User: A methionine on one of the target's strands lies among hydrophobic and charged neighbours, facing an antibody Fv. The target is a surface-adhesin protein E-like domain-containing protein from Calothrix elsteri.

Target sequence: MFKKLTLGALLALSFILPVKAENWVNVANDTDGNANYVDSDSILAHKTIEGRFVYWTMRASPSGYKKAEEVTNCRNRTAGLLKLVSYTKSWHLIDSMRIDDVRMNSVVPGSVGEGIHDYVCQ

Starting binder: VH: QVQLPESGPRLVKPSETLSLTCSVSGESSSSNWIVDTWIRQHPGKGLEWIGNILNSEYTFYSPSLKTRLTISIDTSKNQFYLRLNSATAADTAVYYCARLASSTDEDTDSYRIRVVWGQGTTVTVSS VL: DIVMTQSPLSLPVTPGEPASISCRSSQSLLNDDGLNLLDWYLQKPGQSPQLLIYLASDRASGVPDRFSGSGSGTYFTLKISRVEAEDVGVYYCMQRLQVRYTFGQGTKVEIK

Co-folded model of the target and the binder:
């Protein structure tokens, strides 16, 4: 197989993988009934900062989907946004924005954000 | 159609707070709101970004203004706000609000991106 | 911050002839999802800016097809195939790859 890594091998590499399976767990519904999820397979502990995790969330609404890459600090109950991606109802990508100056804010009691934080930090 | 009039005092004294309101009207309930933005334009100059509200939740501020700047939203009134403390003559500008949104045609599953700007309001900071 | 550099800064045009404006970014605007996060705006005299092109090449609703955008990564072009008198004003490119939006300096288009 090593002698076959030419232009054809590049095409084979582009073919090989479906998107990695995700596991969306419904952790809260907002007051409008929109489901909010955490991808339990995306939860990754920070290498050096104890109690800090990065993960993906999703909000499903009648107007479409919004996925967010978020960070939490389970020790002080703060969370921040790393990336926000917006989709249509048919999963057409509309917008994607990376946050380069992340602010950690206190998790609000009784909010969807608390449900997400408690799931990740359990 | 969608309109974003800016309102607030047009004359502000130095050291006082510049306060503006953006009132959004005419928008379909099926619109997917993405970003609410404040932008200003100094006399004879180009456009300067002031701050964003993403997904009606997350606020971000221009580094040069962030120590004096607060941006907020009231979704029940469909309004978002700008407060700039300790105003100086350097804050004299036309202030615009803008909204990035998308909408879809349910029959064709097609979409469009819209950015709608307010008409702008001139704020003068002078003694 | 991502620096946006437009060229030319002043563009005198003759109606009926083509016009072209370039925009260069200090870093690639092509994101992980395959989008070029670059928009073009026109500010006509005495008016607020209006969106012409989004995502480098998509025309906004109501924008005539004489306007087209192209480019990827760090270099983008706005073209007007046949300039009309109503096309005068200042054209801006803007990046929204990062939440801290930045604009080019503007290109003033006016009739010779």

How should I read the comparisons?

Model: The complexes are models, and every binding outcome is a prediction drawn from them, not a measurement. Numbering runs sequentially along each chain. Binder residues are marked heavy or light; the rest, like that methionine, M97, are the target's. Each mutant is built on the best design so far and compared with it.

User: What does heavy W33->D/heavy E106->D do?

Model: Computed binding goes down sharply. Heavy W33 in CDR-H1 donates or accepts a backbone hydrogen bond with K66, while heavy E106 in CDR-H3 only grazes K89. The mutant cannot be placed reliably, so its contacts are unknown. Trading a large aromatic ring for a small charged group may be the costlier change.

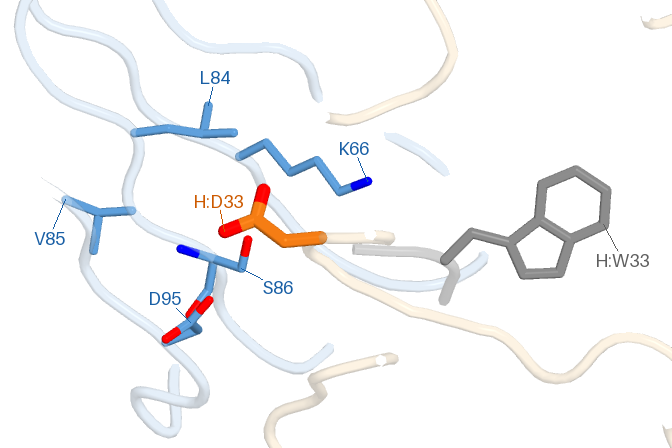
Heavy W33->D, overlaid on the earlier pose near K66, L84 and D95, with the old side chain gray, the new one orange and target residues blue. Dashes in these pictures mark polar contacts in a single prediction; the text counts only contacts that most of the models share.

User: And heavy F60->L/light D33->T/light L97->V?

Model: The predicted effect is negative. Heavy F60 rests against I99, and light D33 in CDR-L1 pairs with K83, hydrogen-bonds to S96 and touches L93. Light L97 contributes little contact. No dependable pose emerges, but threonine cannot keep the salt bridge and leucine offers less surface than phenylalanine, so either could matter.

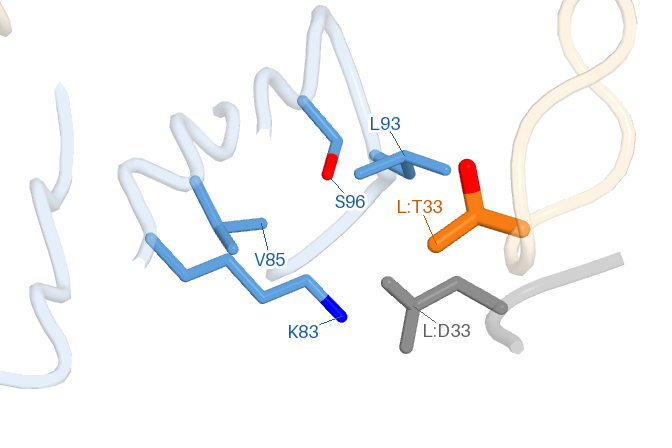
Light D33->T beside K83, L93 and S96.

User: What about heavy N55->D/heavy Y111->H/light Q98->I?

Model: The modelled interface improves. In CDR-H2, heavy N55 hydrogen-bonds to K66; aspartate instead forms salt bridges with both K66 and R59 and touches L84. An acid plausibly suits this basic patch. Light I98 settles against D100, and light L97 gains a backbone hydrogen bond with R98. Heavy H111 gives up the tyrosine's contacts with T88 and H92, and heavy T59 loses a hydrogen bond to R103. The credit cannot be divided, and all three replacements carry forward.

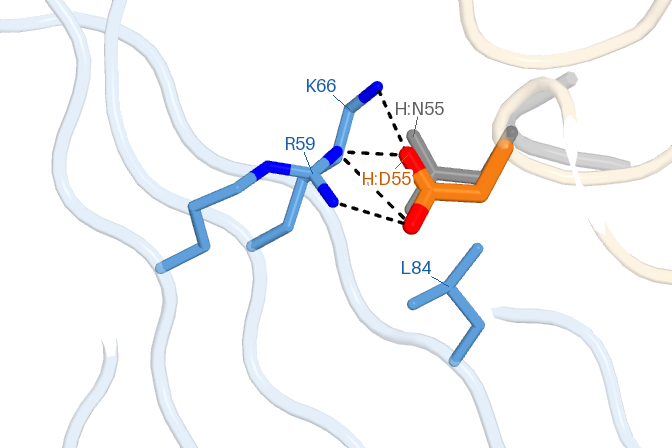
Heavy N55->D with R59, K66 and L84.

User: How does heavy F60->Y/heavy D109->N/light R96->N fare?

Model: It scores far below the best design so far, and its placement is uncertain. The replacements add a hydroxyl to the ring against I99, neutralize the acid bonded to H92, and remove the CDR-L3 arginine paired with D95. Losing that charge pair is one possible cause.

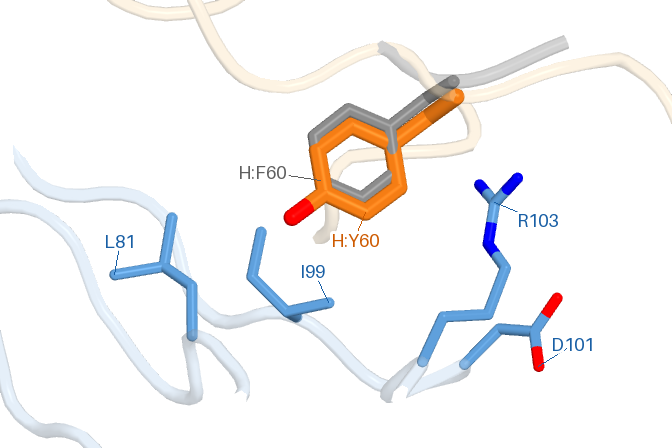
Heavy F60->Y near L81, I99 and R103.

User: What happens with heavy D55->M/light R96->N?

Model: This is predicted to impair binding severely. Methionine cannot form heavy D55's salt bridges with R59 and K66, nor asparagine light R96's with D95. With no trustworthy pose, blaming the lost charges is an inference.

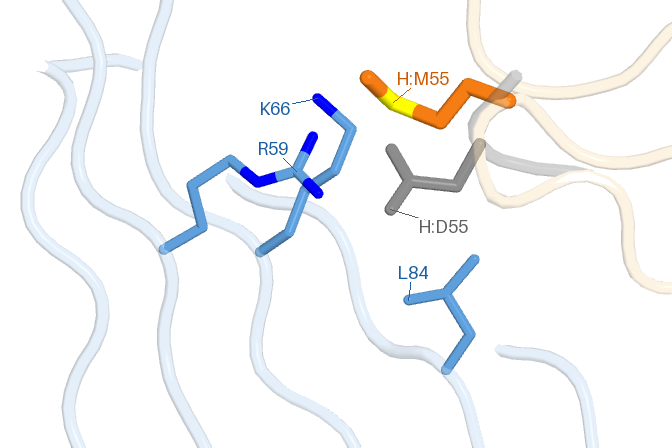
Heavy D55->M beside R59, K66 and L84.

User: And heavy N32->Y/heavy Y58->H/light L97->Q?

Model: The modelled interface deteriorates. Heavy Y32 loses the asparagine's hydrogen bond to S63 but reaches S86 and I94 and makes a backbone bond with R59. Heavy H58 still touches L81. However, light Q97 loses the backbone bond with R98, heavy L54 leaves L84 and M97, and heavy I34 leaves D95. These central losses may outweigh the gains, which include new contacts at K89 and R103.

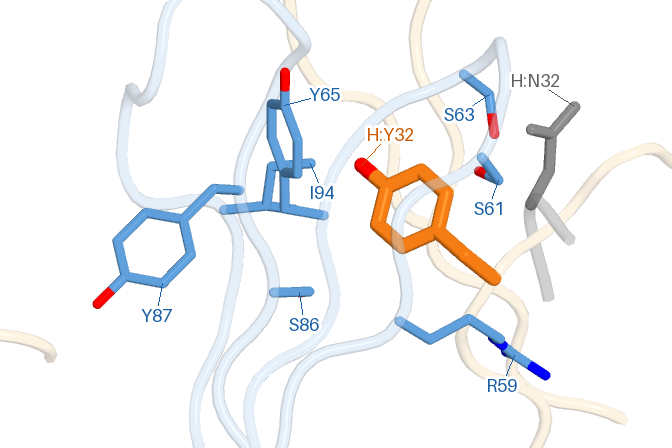
Heavy N32->Y among R59, S63, S86 and I94.

User: What does heavy I34->Q/heavy E106->T change?

Model: Computed binding stays about level. Heavy position 34 lets go of S86 and D95, and heavy position 106 leaves T88. Heavy D55 also loses its bridge to R59. Meanwhile heavy W33 moves against D95 and heavy N32 bonds to the backbones of Y65 and Y87, perhaps compensating. The replacements are not kept.

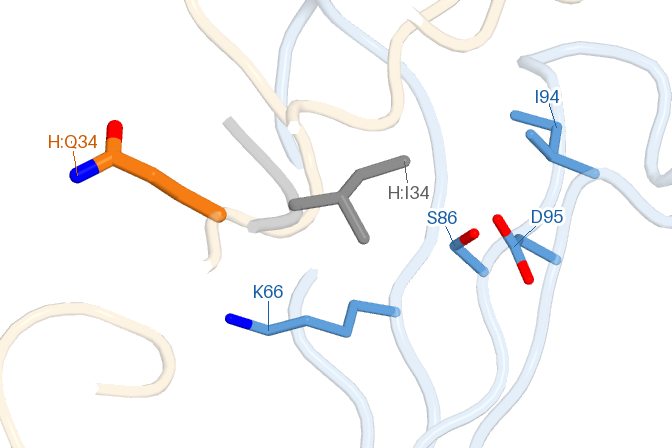
Heavy I34->Q near S86, I94 and D95.

User: How about light L97->I/light R100->I?

Model: It scores below the best design so far. Light I97 preserves the backbone bond with R98, but light I100 merely brushes D100, where arginine forms a salt bridge. That lost pairing is a likely cause, though heavy I34 also slips off D95.

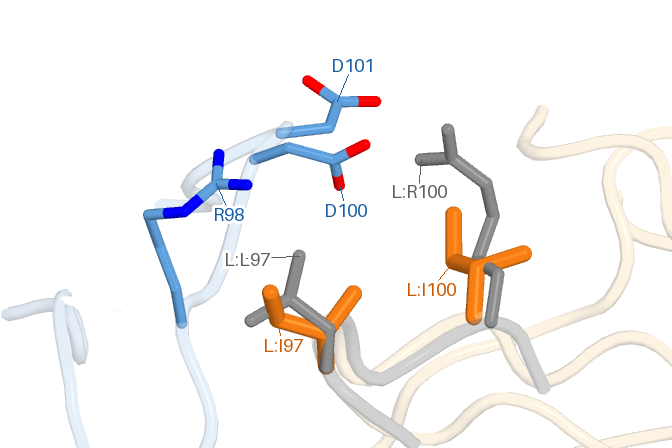
Light L97->I/light R100->I beside R98, D100 and D101.

User: What is the effect of heavy L54->W/heavy D55->L/heavy Y58->G?

Model: The predicted effect is strongly negative. Tryptophan still covers L84 and M97, but heavy L55 makes no lasting contact, forfeiting the bridges to R59 and K66, and glycine removes the ring against L81. New contacts from heavy S56 and heavy E57 apparently fall short. As with the methionine mutant, this suggests a nonpolar residue is ill suited to heavy position 55, though neither tests it alone.

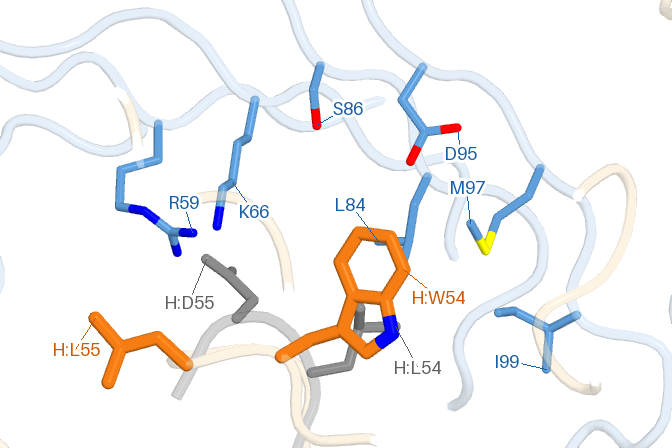
Heavy L54->W/heavy D55->L with R59, K66, L84 and M97.

User: And heavy I34->W/light R96->W?

Model: Computed binding drops steeply. Both original residues meet D95, heavy I34 by packing and light R96 through a salt bridge. Two bulky rings might crowd that aspartate while leaving its charge unpaired, but the pose is too uncertain to show this.

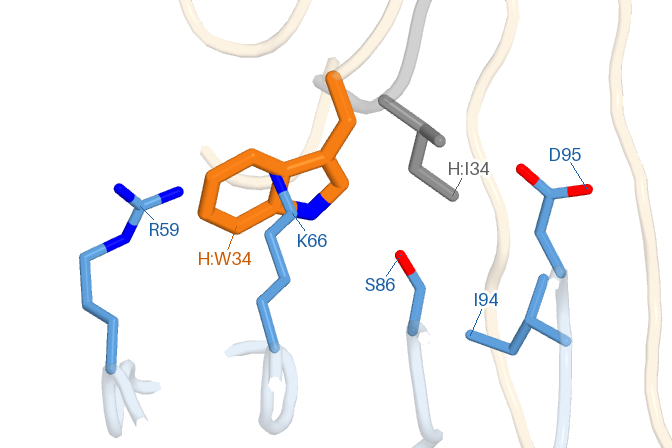
Heavy I34->W, overlaid on the earlier pose near S86, I94 and D95.

User: What comes of heavy S31->N/heavy N32->Q?

Model: This is predicted to improve binding greatly. Both CDR-H1 positions give up hydrogen bonds to S63. Heavy N31 has no stable partner, while the longer heavy Q32 lies against I94. The binder shifts, and heavy W33 now rests on L84, S86 and D95. Seating that broad ring on the strands may explain the gain, despite losing heavy I34's contact with D95, heavy D55's bridge to R59 and light D33's to K83. Both replacements carry forward.

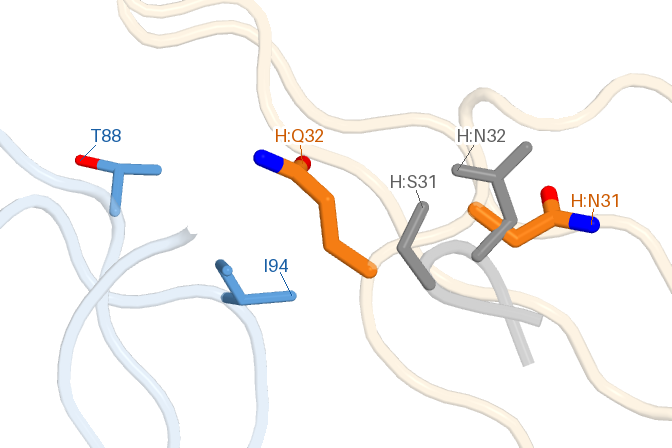
Heavy N32->Q/heavy S31->N near T88 and I94, with the old binder overlaid on the new pose.

User: What about heavy F60->L/light D32->N/light R96->G?

Model: The mutant scores far below the best design so far and has no reliable placement. It shrinks the side chain on I99 and neutralizes light D32, now the partner of K83. Light R96 only skims D95 and M97 in the shifted pose, so any cost from glycine may reflect a looser loop more than a lost charge pair.

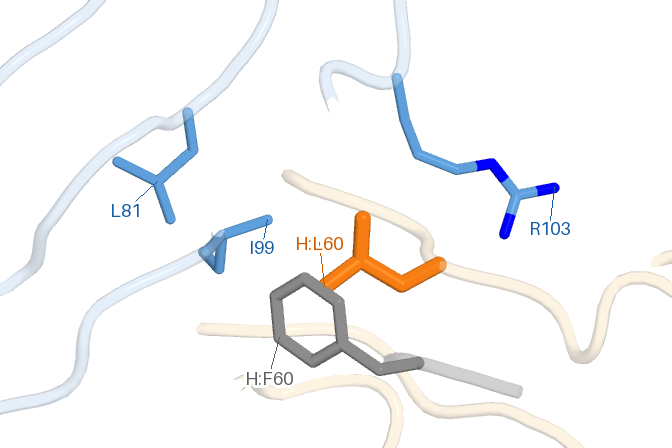
Heavy F60->L near L81, I99 and R103.

User: How does heavy Y58->F/light L55->K do?

Model: The modelled interface deteriorates markedly. Heavy F58 keeps L81 but trades L84 for G80. Light K55 in CDR-L2 bonds to the backbone of I94, where leucine has no lasting contact. The binder moves, separating heavy Q32 from I94, breaking heavy E57's bridge to R59 and undoing heavy S102's hydrogen bond to D95. Those losses probably matter, but the contacts do not reveal which replacement drives the move.

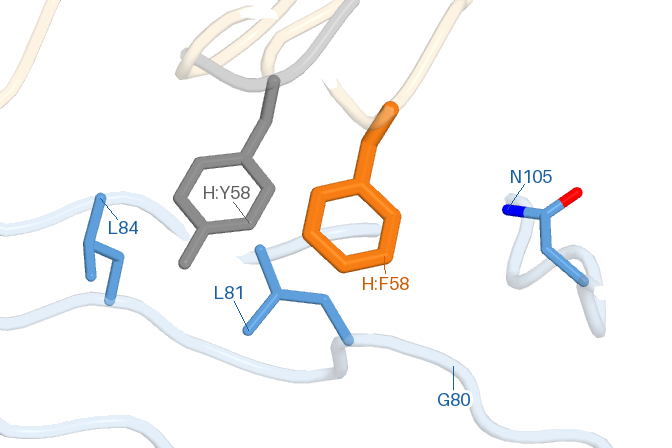
Heavy Y58->F beside G80, L81 and L84.

User: And heavy E57->P/light S57->A/light V99->I?

Model: Computed binding goes down a long way. Light I99 keeps valine's contacts with M97, R98 and I99, and light position 57 stays clear of the target. Proline removes heavy E57's salt bridge with R59 and may distort CDR-H2, making it the likeliest cause. The pose shifts, taking heavy W33 off L84 and S86 and heavy Q32 off I94.

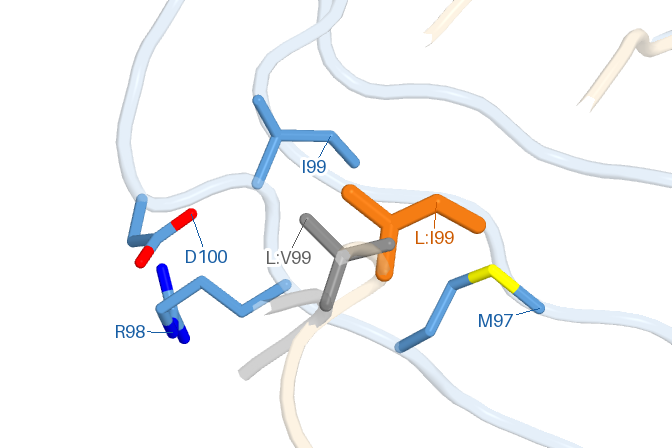
Light V99->I with M97, R98 and I99.

User: Where does that leave the design?

Model: The best overall carries heavy S31->N/heavy N32->Q/heavy N55->D/heavy Y111->H/light Q98->I. It scores far above the start, with a confidently modelled interface.

Final binder: VH: QVQLPESGPRLVKPSETLSLTCSVSGESSSNQWIVDTWIRQHPGKGLEWIGNILDSEYTFYSPSLKTRLTISIDTSKNQFYLRLNSATAADTAVYYCARLASSTDEDTDSHRIRVVWGQGTTVTVSS VL: DIVMTQSPLSLPVTPGEPASISCRSSQSLLNDDGLNLLDWYLQKPGQSPQLLIYLASDRASGVPDRFSGSGSGTYFTLKISRVEAEDVGVYYCMQRLIVRYTFGQGTKVEIK

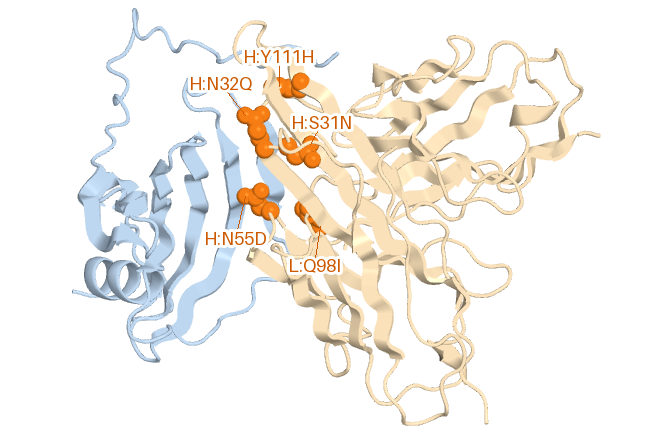
The whole final complex, with the target pale blue, the binder pale orange and side chains that differ from the start as orange spheres.

User: What does this target want from a binder?

Model: The predictions favor hydrophobic and aromatic cover across the strands: heavy W33 and heavy L54 over L84 and M97, heavy Y58 on L81, heavy F60 on I99, and light V99 and light Y101 around M97. Heavy Q32 against I94 accompanies the best pose.

Around that core they favor acids facing basic residues: heavy D55 at K66, heavy E57 at R59 and light D32 at K83. Polar CDR-H3 residues add hydrogen bonds, heavy S102 to D95, heavy E106 to S90 and heavy D109 to H92.

They argue against removing those acids, shrinking the aromatic rings or putting proline in CDR-H2. Light R96 and light R100 also seem worth keeping, although neither holds a salt bridge in the final pose. Because every mutant combines replacements, these preferences for individual positions remain inferences.